Designing a minibinder against a TonB C-terminal domain

The site on this target, a TonB C-terminal domain-containing protein from Kozakia baliensis, mixes hydrophobic and charged residues across strands, loops and helices. The chemical problem is to cover the nonpolar surface while compensating every polar group that loses its water. All structures and effects described here are computational predictions, and no binding has been measured.

Target sequence: MAPRIAAPPAPPEKQEKPGCTAPTPTYPASARVMHEQGIAVLALTLAPGGRIQSSSIARSSGYDDLDDAALSIAGHLSCQNTGSEPAQLSLPVNFRLHR

Starting binder, 86 residues: SARRRAYYKEMENMRLPLLRENGEIVIYPPSQARVIIDAMFEYQEDRRRNRAERRRRLRRAGLSEAQIDELERIFENGPFLTAEDQ

A model of the two together, with the target as the first chain:
């Protein structure tokens, strides 16, 4: 069952609170080679209806290429906002290397 | 300045959606979201350093022991967006 918040905009009544879904981020090749890891936090402002009005890095991962990869995710987010006011969300993106 | 401070207050009004271990998404209000994000970064650096103080800050923000325990597991394992190397 889809999460209440991340549910895409669809005919069903699953859109109660602002939320976003995203494809799995791709680890940047440069960051993989350099063994960079960290969490980048995106700041998103969603218009009513869910269109992304703005996106930025609210908190840097410490690495420019990871932050850029996180920002590129913003262009692929599917977001919902059933409210009448803009919604402000933070979205952590974790770049972790596993063996 | 007062304008800079007001601007940061608006940026600090961000809510935090997190995926719980049971598959539900919970939205934390801004006051809890800030403390949770700070804790997340601290766990990434060293999960044991200052853990008691970190947990105290989360309790002060209104989270229960069970919620804090779950958050620490989430910090370690996800399930927020994760890019994974193959």
């Amino acid at each position: 069952m889809a999460p209440r918040i991340a549910a895409p905009p669809a005919p069903p009544e699953k859109q109660e609170k602002p939320g976003c879904t995203a494809p799995t981020p791709t680890y940047p090749a440069s960051a993989r080679v350099m063994h960079e890891q960290g969490i980048a936090v995106l700041a998103l402002t969603l218009a009513p209806g869910g269109r992304i009005q703005s996106s930025s890095i609210a908190r840097s991962s410490g690495y420019d290429d990871l932050d850029d990869a996180a920002l590129s995710i913003a262009g692929h987010l599917s977001c919902q906002n059933t409210g009448s006011e803009p919604a402000q969300l933070s979205l952590p993106v974790n770049f972790r290397l596993h063996r | 300045s007062a304008r800079r401070r007001a601007y940061y207050k608006e940026m600090e009004n961000m809510r935090l959606p997190l995926l719980r271990e049971n598959g539900e998404i919970v939205i934390y209000p801004p006051s809890q979201a800030r403390v949770i994000i700070d804790a997340m970064f601290e766990y990434q650096e060293d999960r044991r350093r200052n853990r008691a103080e970190r947990r105290r800050r989360l309790r002060r923000a209104g989270l229960s022991e069970a919620q804090i325990d779950e958050l620490e597991r989430i910090f370690e394992n996800g399930p927020f967006l994760t890019a994974e190397d193959q």

The starting design cannot be placed reliably on the target, so its residues have no assignable contacts. Each variant is made from the best design so far and compared with it.

1. M40P puts proline in place of a methionine in the binder's first helix. The mutation is predicted to destabilize the complex, and the binding mode stays undefined. Proline lacks the amide hydrogen that a helix uses for hydrogen bonding, so damage to the binder's own fold is a plausible cause.

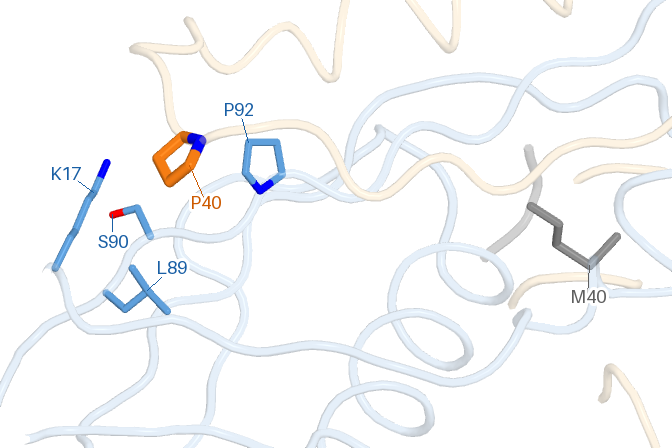
Binder mutation M40P near target K17, L89, S90 and P92, with the old binder superposed on the new pose; the old side chain is gray, the new one orange and target residues blue. Dashes in these pictures mark polar contacts in a single prediction; some don't hold up in repeat predictions, and the text doesn't count them.

2. F41Y adds a hydroxyl to the neighboring aromatic ring in the same binder helix. The predicted effect is negative. A hydroxyl is costly to bury without a partner, but the placement is too uncertain to say whether that happens here.

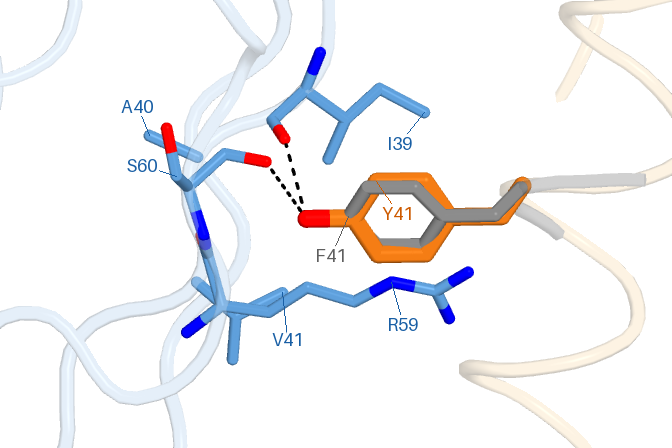
Binder mutation F41Y beside target I39, V41, R59 and S60.

3. F41H/F80Y/A83L/E84D makes two binder rings more polar, one in the first helix and one in a loop, while enlarging an alanine and shortening an acid in the third strand. Predicted binding is reduced. No dependable interface emerges, and the loss cannot be assigned to one mutation.

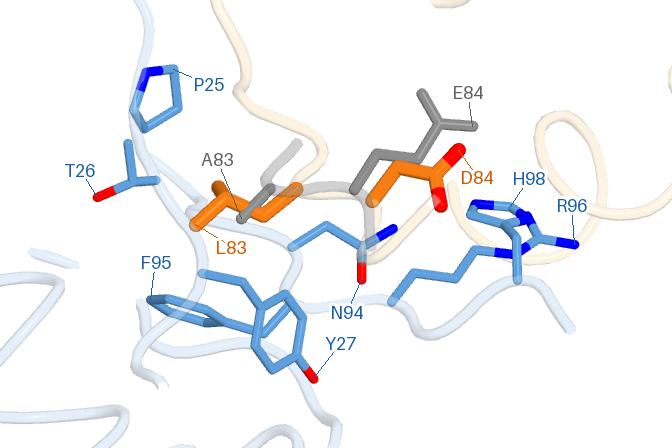
Binder mutations A83L/E84D with target P25, Y27, F95, R96 and H98.

4. L19A/F75Y/F80Y/A83V trims a leucine in the binder's first strand, adds hydroxyls in the third helix and the following loop, and puts a β-branched residue in the third strand. The combination is predicted to be deleterious. Valine generally suits strands, but there are no trustworthy contacts by which to judge it.

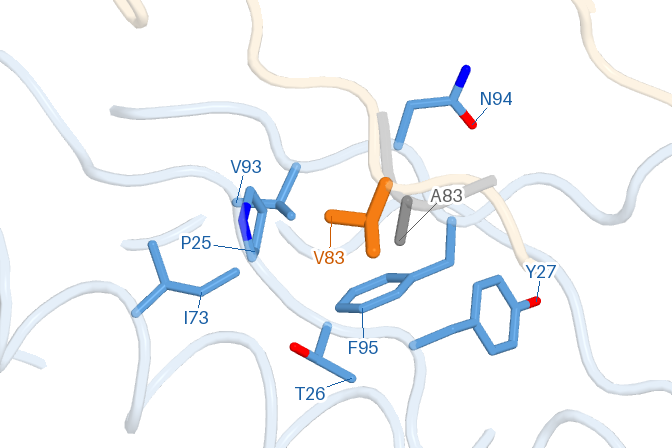
Binder mutation A83V with target P25, Y27, V93 and F95.

5. D38R reverses a charge on the binder's first helix. This is predicted to be harmful. The binder still has no settled position, so any electrostatic explanation is a guess at this stage.

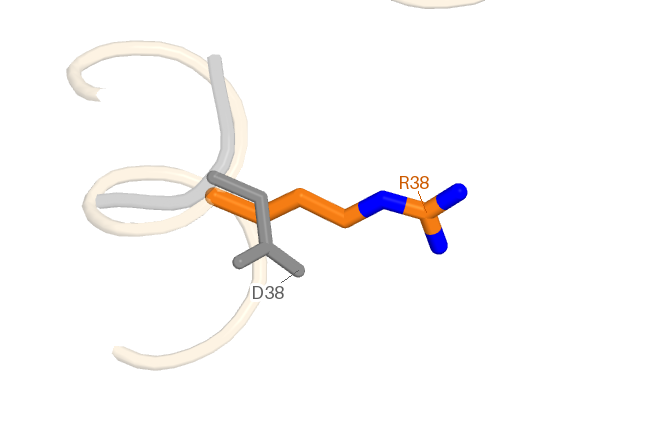
Binder mutation D38R, with the old binder superposed on the new pose and no target residue close enough to draw.

6. E10T/L16W removes a charge from a binder loop and introduces a bulky indole in the first strand. Together they are predicted to destabilize the complex. Tryptophan may be hard to accommodate, though the uncertain pose leaves either mutation a suspect.

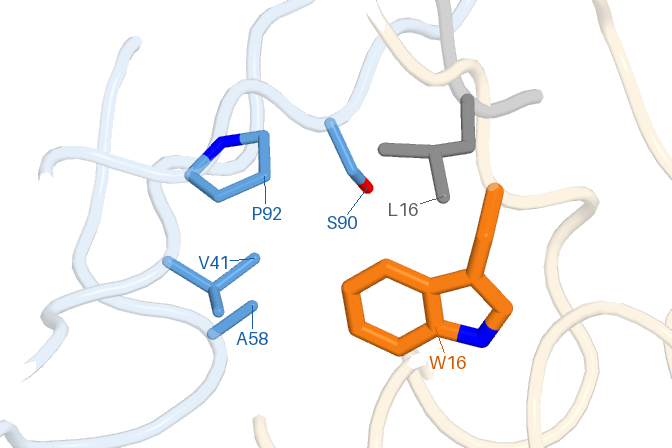
Binder mutation L16W near target V41, A58, S90 and P92.

7. F75I exchanges an aromatic ring in the binder's third helix for a smaller, β-branched side chain. Predicted binding is reduced, and the interface remains unresolved. Poorer packing within the binder is one possibility.

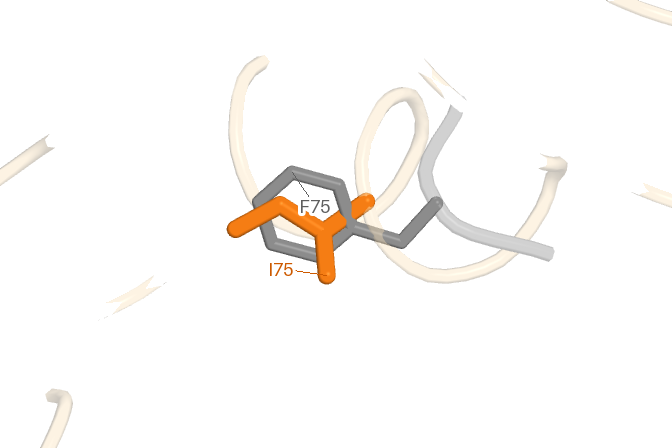
Binder mutation F75I, with the old binder overlaid on the new pose and no target residue within drawing range.

8. I27K/F75L places a charge in the binder's second strand and a leucine in its third helix. The predicted effect is negative, with no defined contacts to explain it. All three variants that replace binder F75 fare worse, although only F75I isolates that position.

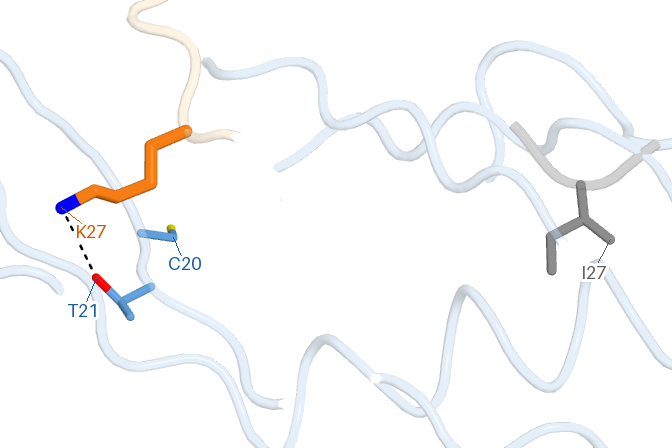
Binder mutation I27K near target C20 and T21, with the old binder overlaid on the new pose.

9. L16Q/I25K/V26F/A83E alters all three binder strands, making three nonpolar positions polar or charged and enlarging a valine. The set is predicted to be deleterious. Losing so much hydrophobic surface could weaken folding or docking, and the unsettled complex cannot distinguish the two.

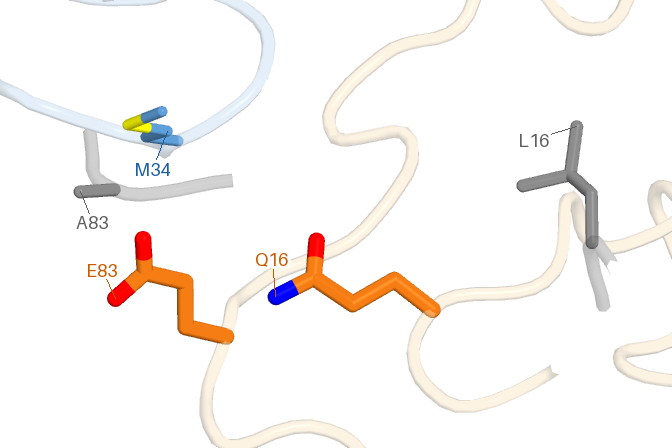
Binder mutations L16Q/A83E with target M34, the old binder superposed on the new pose.

10. R15V/L16I/I25V/L81I installs valine or isoleucine at three positions in the binder's first two strands and at one in the loop before the third. The variant is predicted to be harmful. Strand-favoring residues alone seem insufficient to give this binder a definite position.

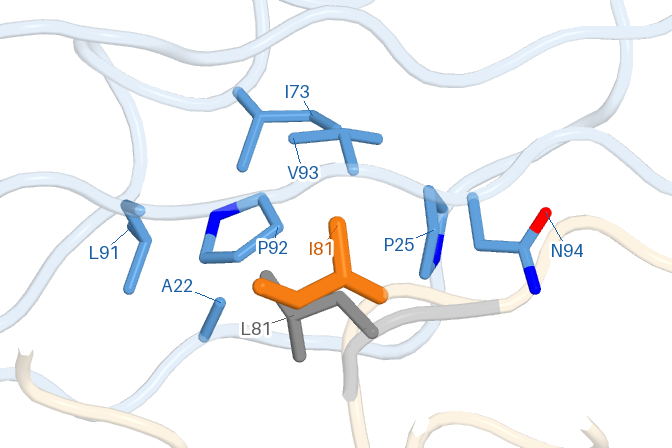
Binder mutation L81I with target A22, P25, L91 and V93.

11. F41L/L81Y/A83V/D85E removes a ring from the binder's first helix and enlarges three side chains in and just before its third strand. Predicted binding is essentially unchanged, so the starting design is kept. This variant does, however, have a readable interface. Binder Y81 and V83 form backbone hydrogen bonds with target N94, and V83 also with R96, as in strand pairing, while both side chains cover target P25. Binder L41 meets target I39 and R59, and binder E85 lies against target R32 and L97. These contacts do not explain the lack of a gain.

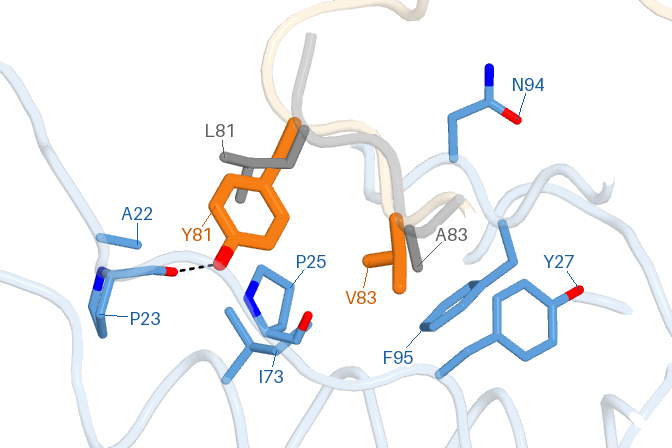
Binder mutations L81Y/A83V with target A22, P25, Y27, N94 and F95.

12. G23Y/I37Y/F41Q/D85L adds tyrosines to the binder's second strand and first helix, makes a helical position polar and removes an acid from the third strand. The result is predicted to be neutral. The binding mode is indeterminate, and none of these mutations is retained.

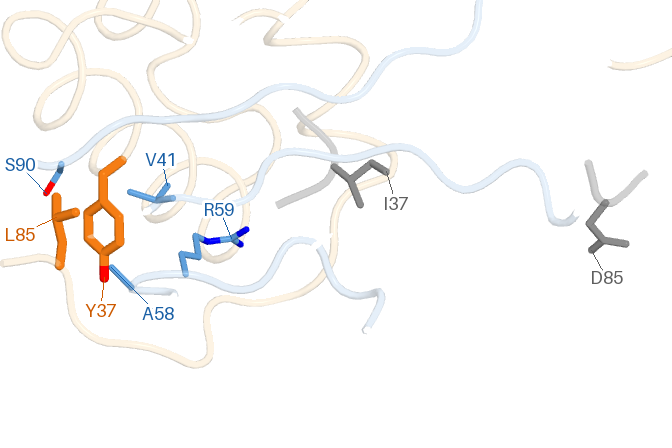
Binder mutations I37Y/D85L with target V41, A58, R59 and S90, the old binder overlaid on the new pose.

13. L19R replaces a leucine in the binder's first strand with a long, positively charged side chain. It is predicted to stabilize the complex by a large margin, and this becomes the best design so far. The binder now has a defined pose, yet its R19 makes no persistent contact with the target, so direct interactions do not explain the gain. Arginine may favor one arrangement of the binder's strands by preferring to face solvent. L19A brings no such gain in variant 4, though three other mutations cloud that comparison.

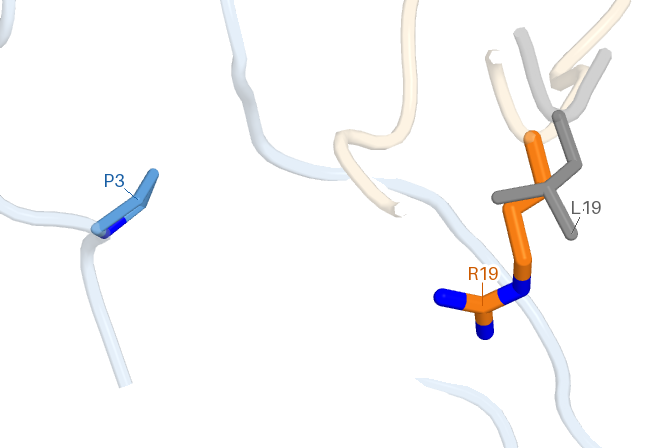
Binder mutation L19R with target P3.

14. L81I/D85A changes the binder's C-terminal segment. Its loop residue L81 touches target A22, L91 and V93 and pairs with the backbone of N94, while its strand residue D85 contacts target L97 and forms a salt bridge with R32. Predicted binding is improved, and both mutations are carried forward. Binder I81 keeps the leucine's contacts and adds target P25. Binder A85 gives up the salt bridge but sits against target Y27 and R32 and forms backbone hydrogen bonds with R96 and H98, while binder T82 gains contact with target N94. Longer strand pairing plausibly outweighs the lost charge pair, although neither mutation is tested alone. L81I also appears in the unfavorable variant 10, so context may matter.

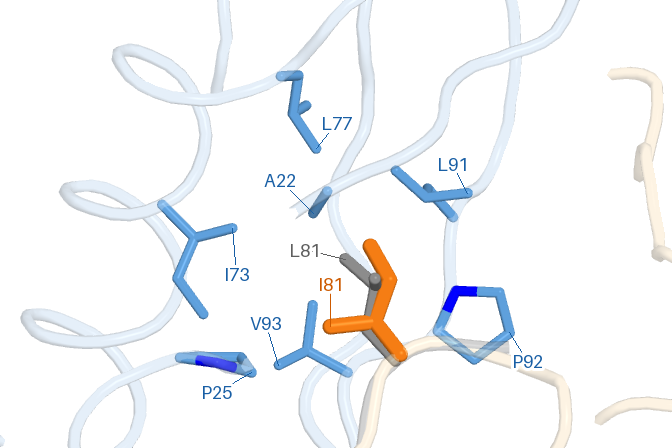
Binder mutation L81I among target A22, P25, I73, L91 and V93.

15. M14A cuts back a binder loop methionine that touches target A43, Q88, L89 and S90. The mutation is predicted to be beneficial and is kept. Alanine reaches only target Q88 and L89, so the gain comes with less contact. A long, flexible hydrophobic side chain may cost more to fit here than it returns, especially as the adjacent binder R15 pairs with the target's backbone.

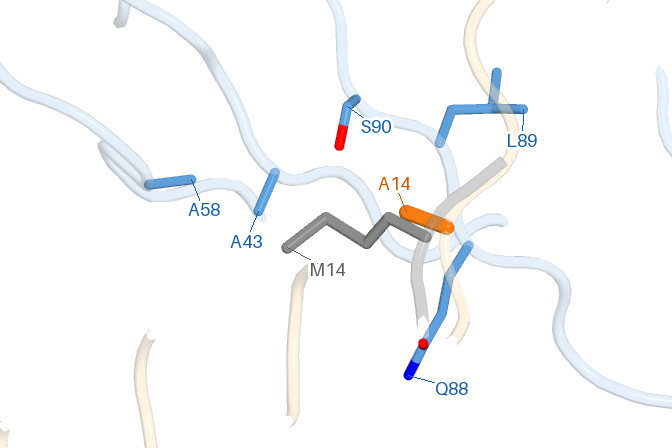
Binder mutation M14A beside target A43, Q88, L89 and S90.

16. I37L moves the branch point of a side chain in the binder's first helix that rests on target V41. The predicted effect is negative, and isoleucine stays. Leucine touches the same valine, so the contacts offer no explanation. Since the two residues are isomers, the difference probably lies in shape, either against the target or within the binder.

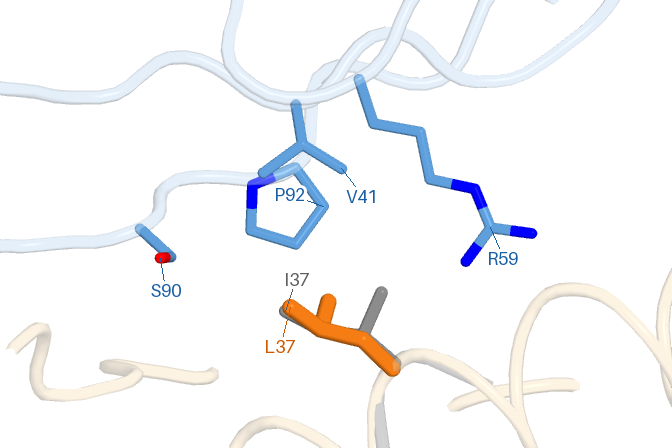
Binder mutation I37L with target V41, R59, S90 and P92.

17. R15K/N77T/P79Q/E84M changes four interface residues. In the binder's first strand, R15 pairs with the backbone of target Q88 and S90, and in its third helix, N77 bonds through its backbone to target R96. Binder loop residue P79 touches target P92 and N94, and binder E84, in the third strand, forms a salt bridge with target R96 and a hydrogen bond with H98. The set is predicted to be roughly neutral and is not adopted. Binder K15 and T77 preserve the backbone bonds, as expected for interactions that need no particular side chain. Binder Q79 loses steady contact, while its neighbor F80 shifts from target L91 to I39, P92 and N94. Binder M84 lies against target R96 and H98 without the polar bonds. Gains and losses may simply cancel.

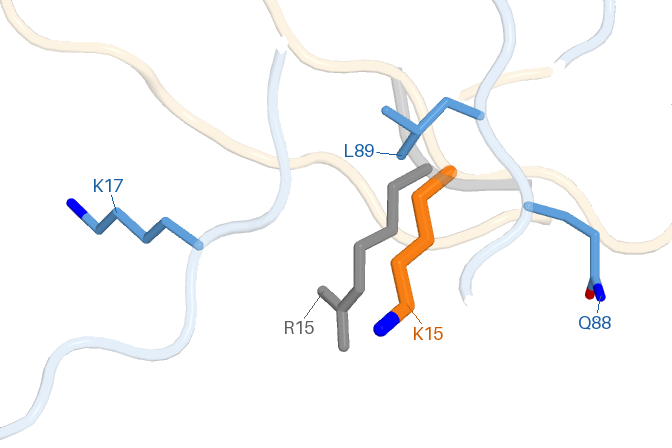
Binder mutation R15K near target K17, Q88 and L89.

18. M11P/A14N/I25L/P79F alters three loop positions and the second strand. Binder M11 touches target A58, binder A14 touches target Q88 and L89, and binder P79 touches target P92 and N94, whereas the strand residue I25 has no lasting contact. The combination is predicted to be helpful, and all four mutations are kept. Binder N14 hydrogen-bonds to target S90 and to the backbone of L89, binder L25 reaches target K17, and binder P11 stays against target A58. Binder F79 has no stable target partner, but F80 picks up target P92. Meanwhile binder Y7 loses target A58 and R59, and binder L16 loses target S90. The asparagine's hydrogen bonds and a loop stiffened by proline are plausible contributors, but the credit cannot be divided.

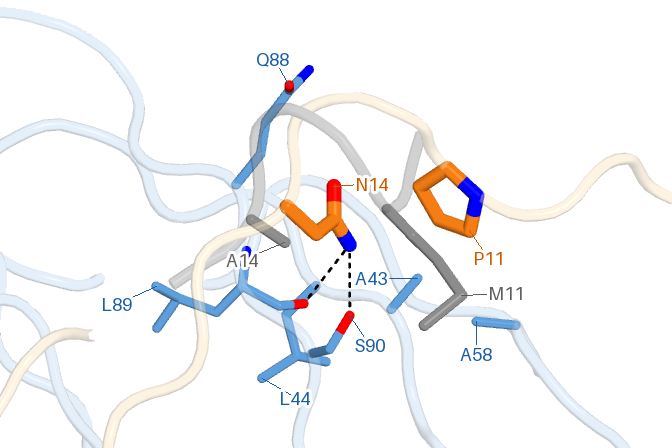
Binder mutations M11P/A14N with target A58, Q88, L89 and S90.

The best design overall is variant 18, which carries M11P/M14N/L19R/I25L/P79F/L81I/D85A relative to the start. Its predicted binding is greatly improved, and its interface is modelled with confidence.

Final sequence: SARRRAYYKEPENNRLPLRRENGELVIYPPSQARVIIDAMFEYQEDRRRNRAERRRRLRRAGLSEAQIDELERIFENGFFITAEAQ

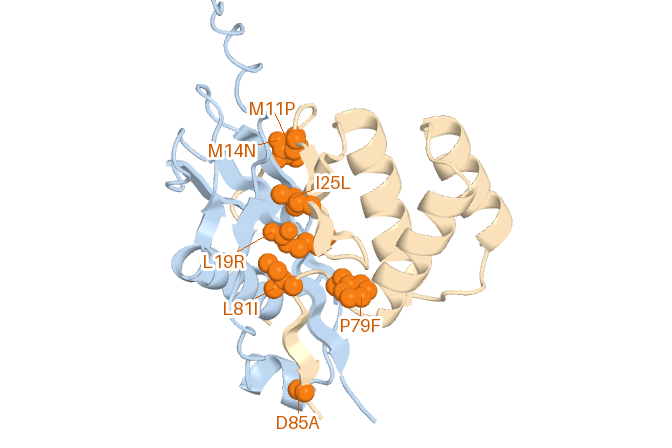
The whole final complex, with the target pale blue, the binder pale orange and side chains that differ from the start as orange spheres.

The predictions favor a binder that pairs with the target's backbone in two places: binder R15 with target Q88 and S90, and binder I81, A83 and A85 with target N94, R96 and H98. Along the second stretch, the favored design has an aliphatic side chain at position 81 against target A22, P25 and V93, and small ones at 83 and 85. Beside the first, binder position 14 does better with alanine than methionine, and a compact hydrogen-bonding asparagine fits in the best combination. Arginine at binder position 19 gives the largest predicted gain, apparently indirectly.

The binder's first helix supplies hydrophobic cover, with I37, M40 and F41 over a patch formed by target I39, V41 and P92. Salt bridges link binder R3, D38 and E84 to target D68, R59 and R96, respectively, although the last can be lost in a variant predicted to be neutral. The predictions argue against leucine at binder position 37 and, at least in the starting design, against proline at 40, tyrosine at 41, isoleucine at 75 and arginine at 38, which in the final pose would face the like charge of target R59.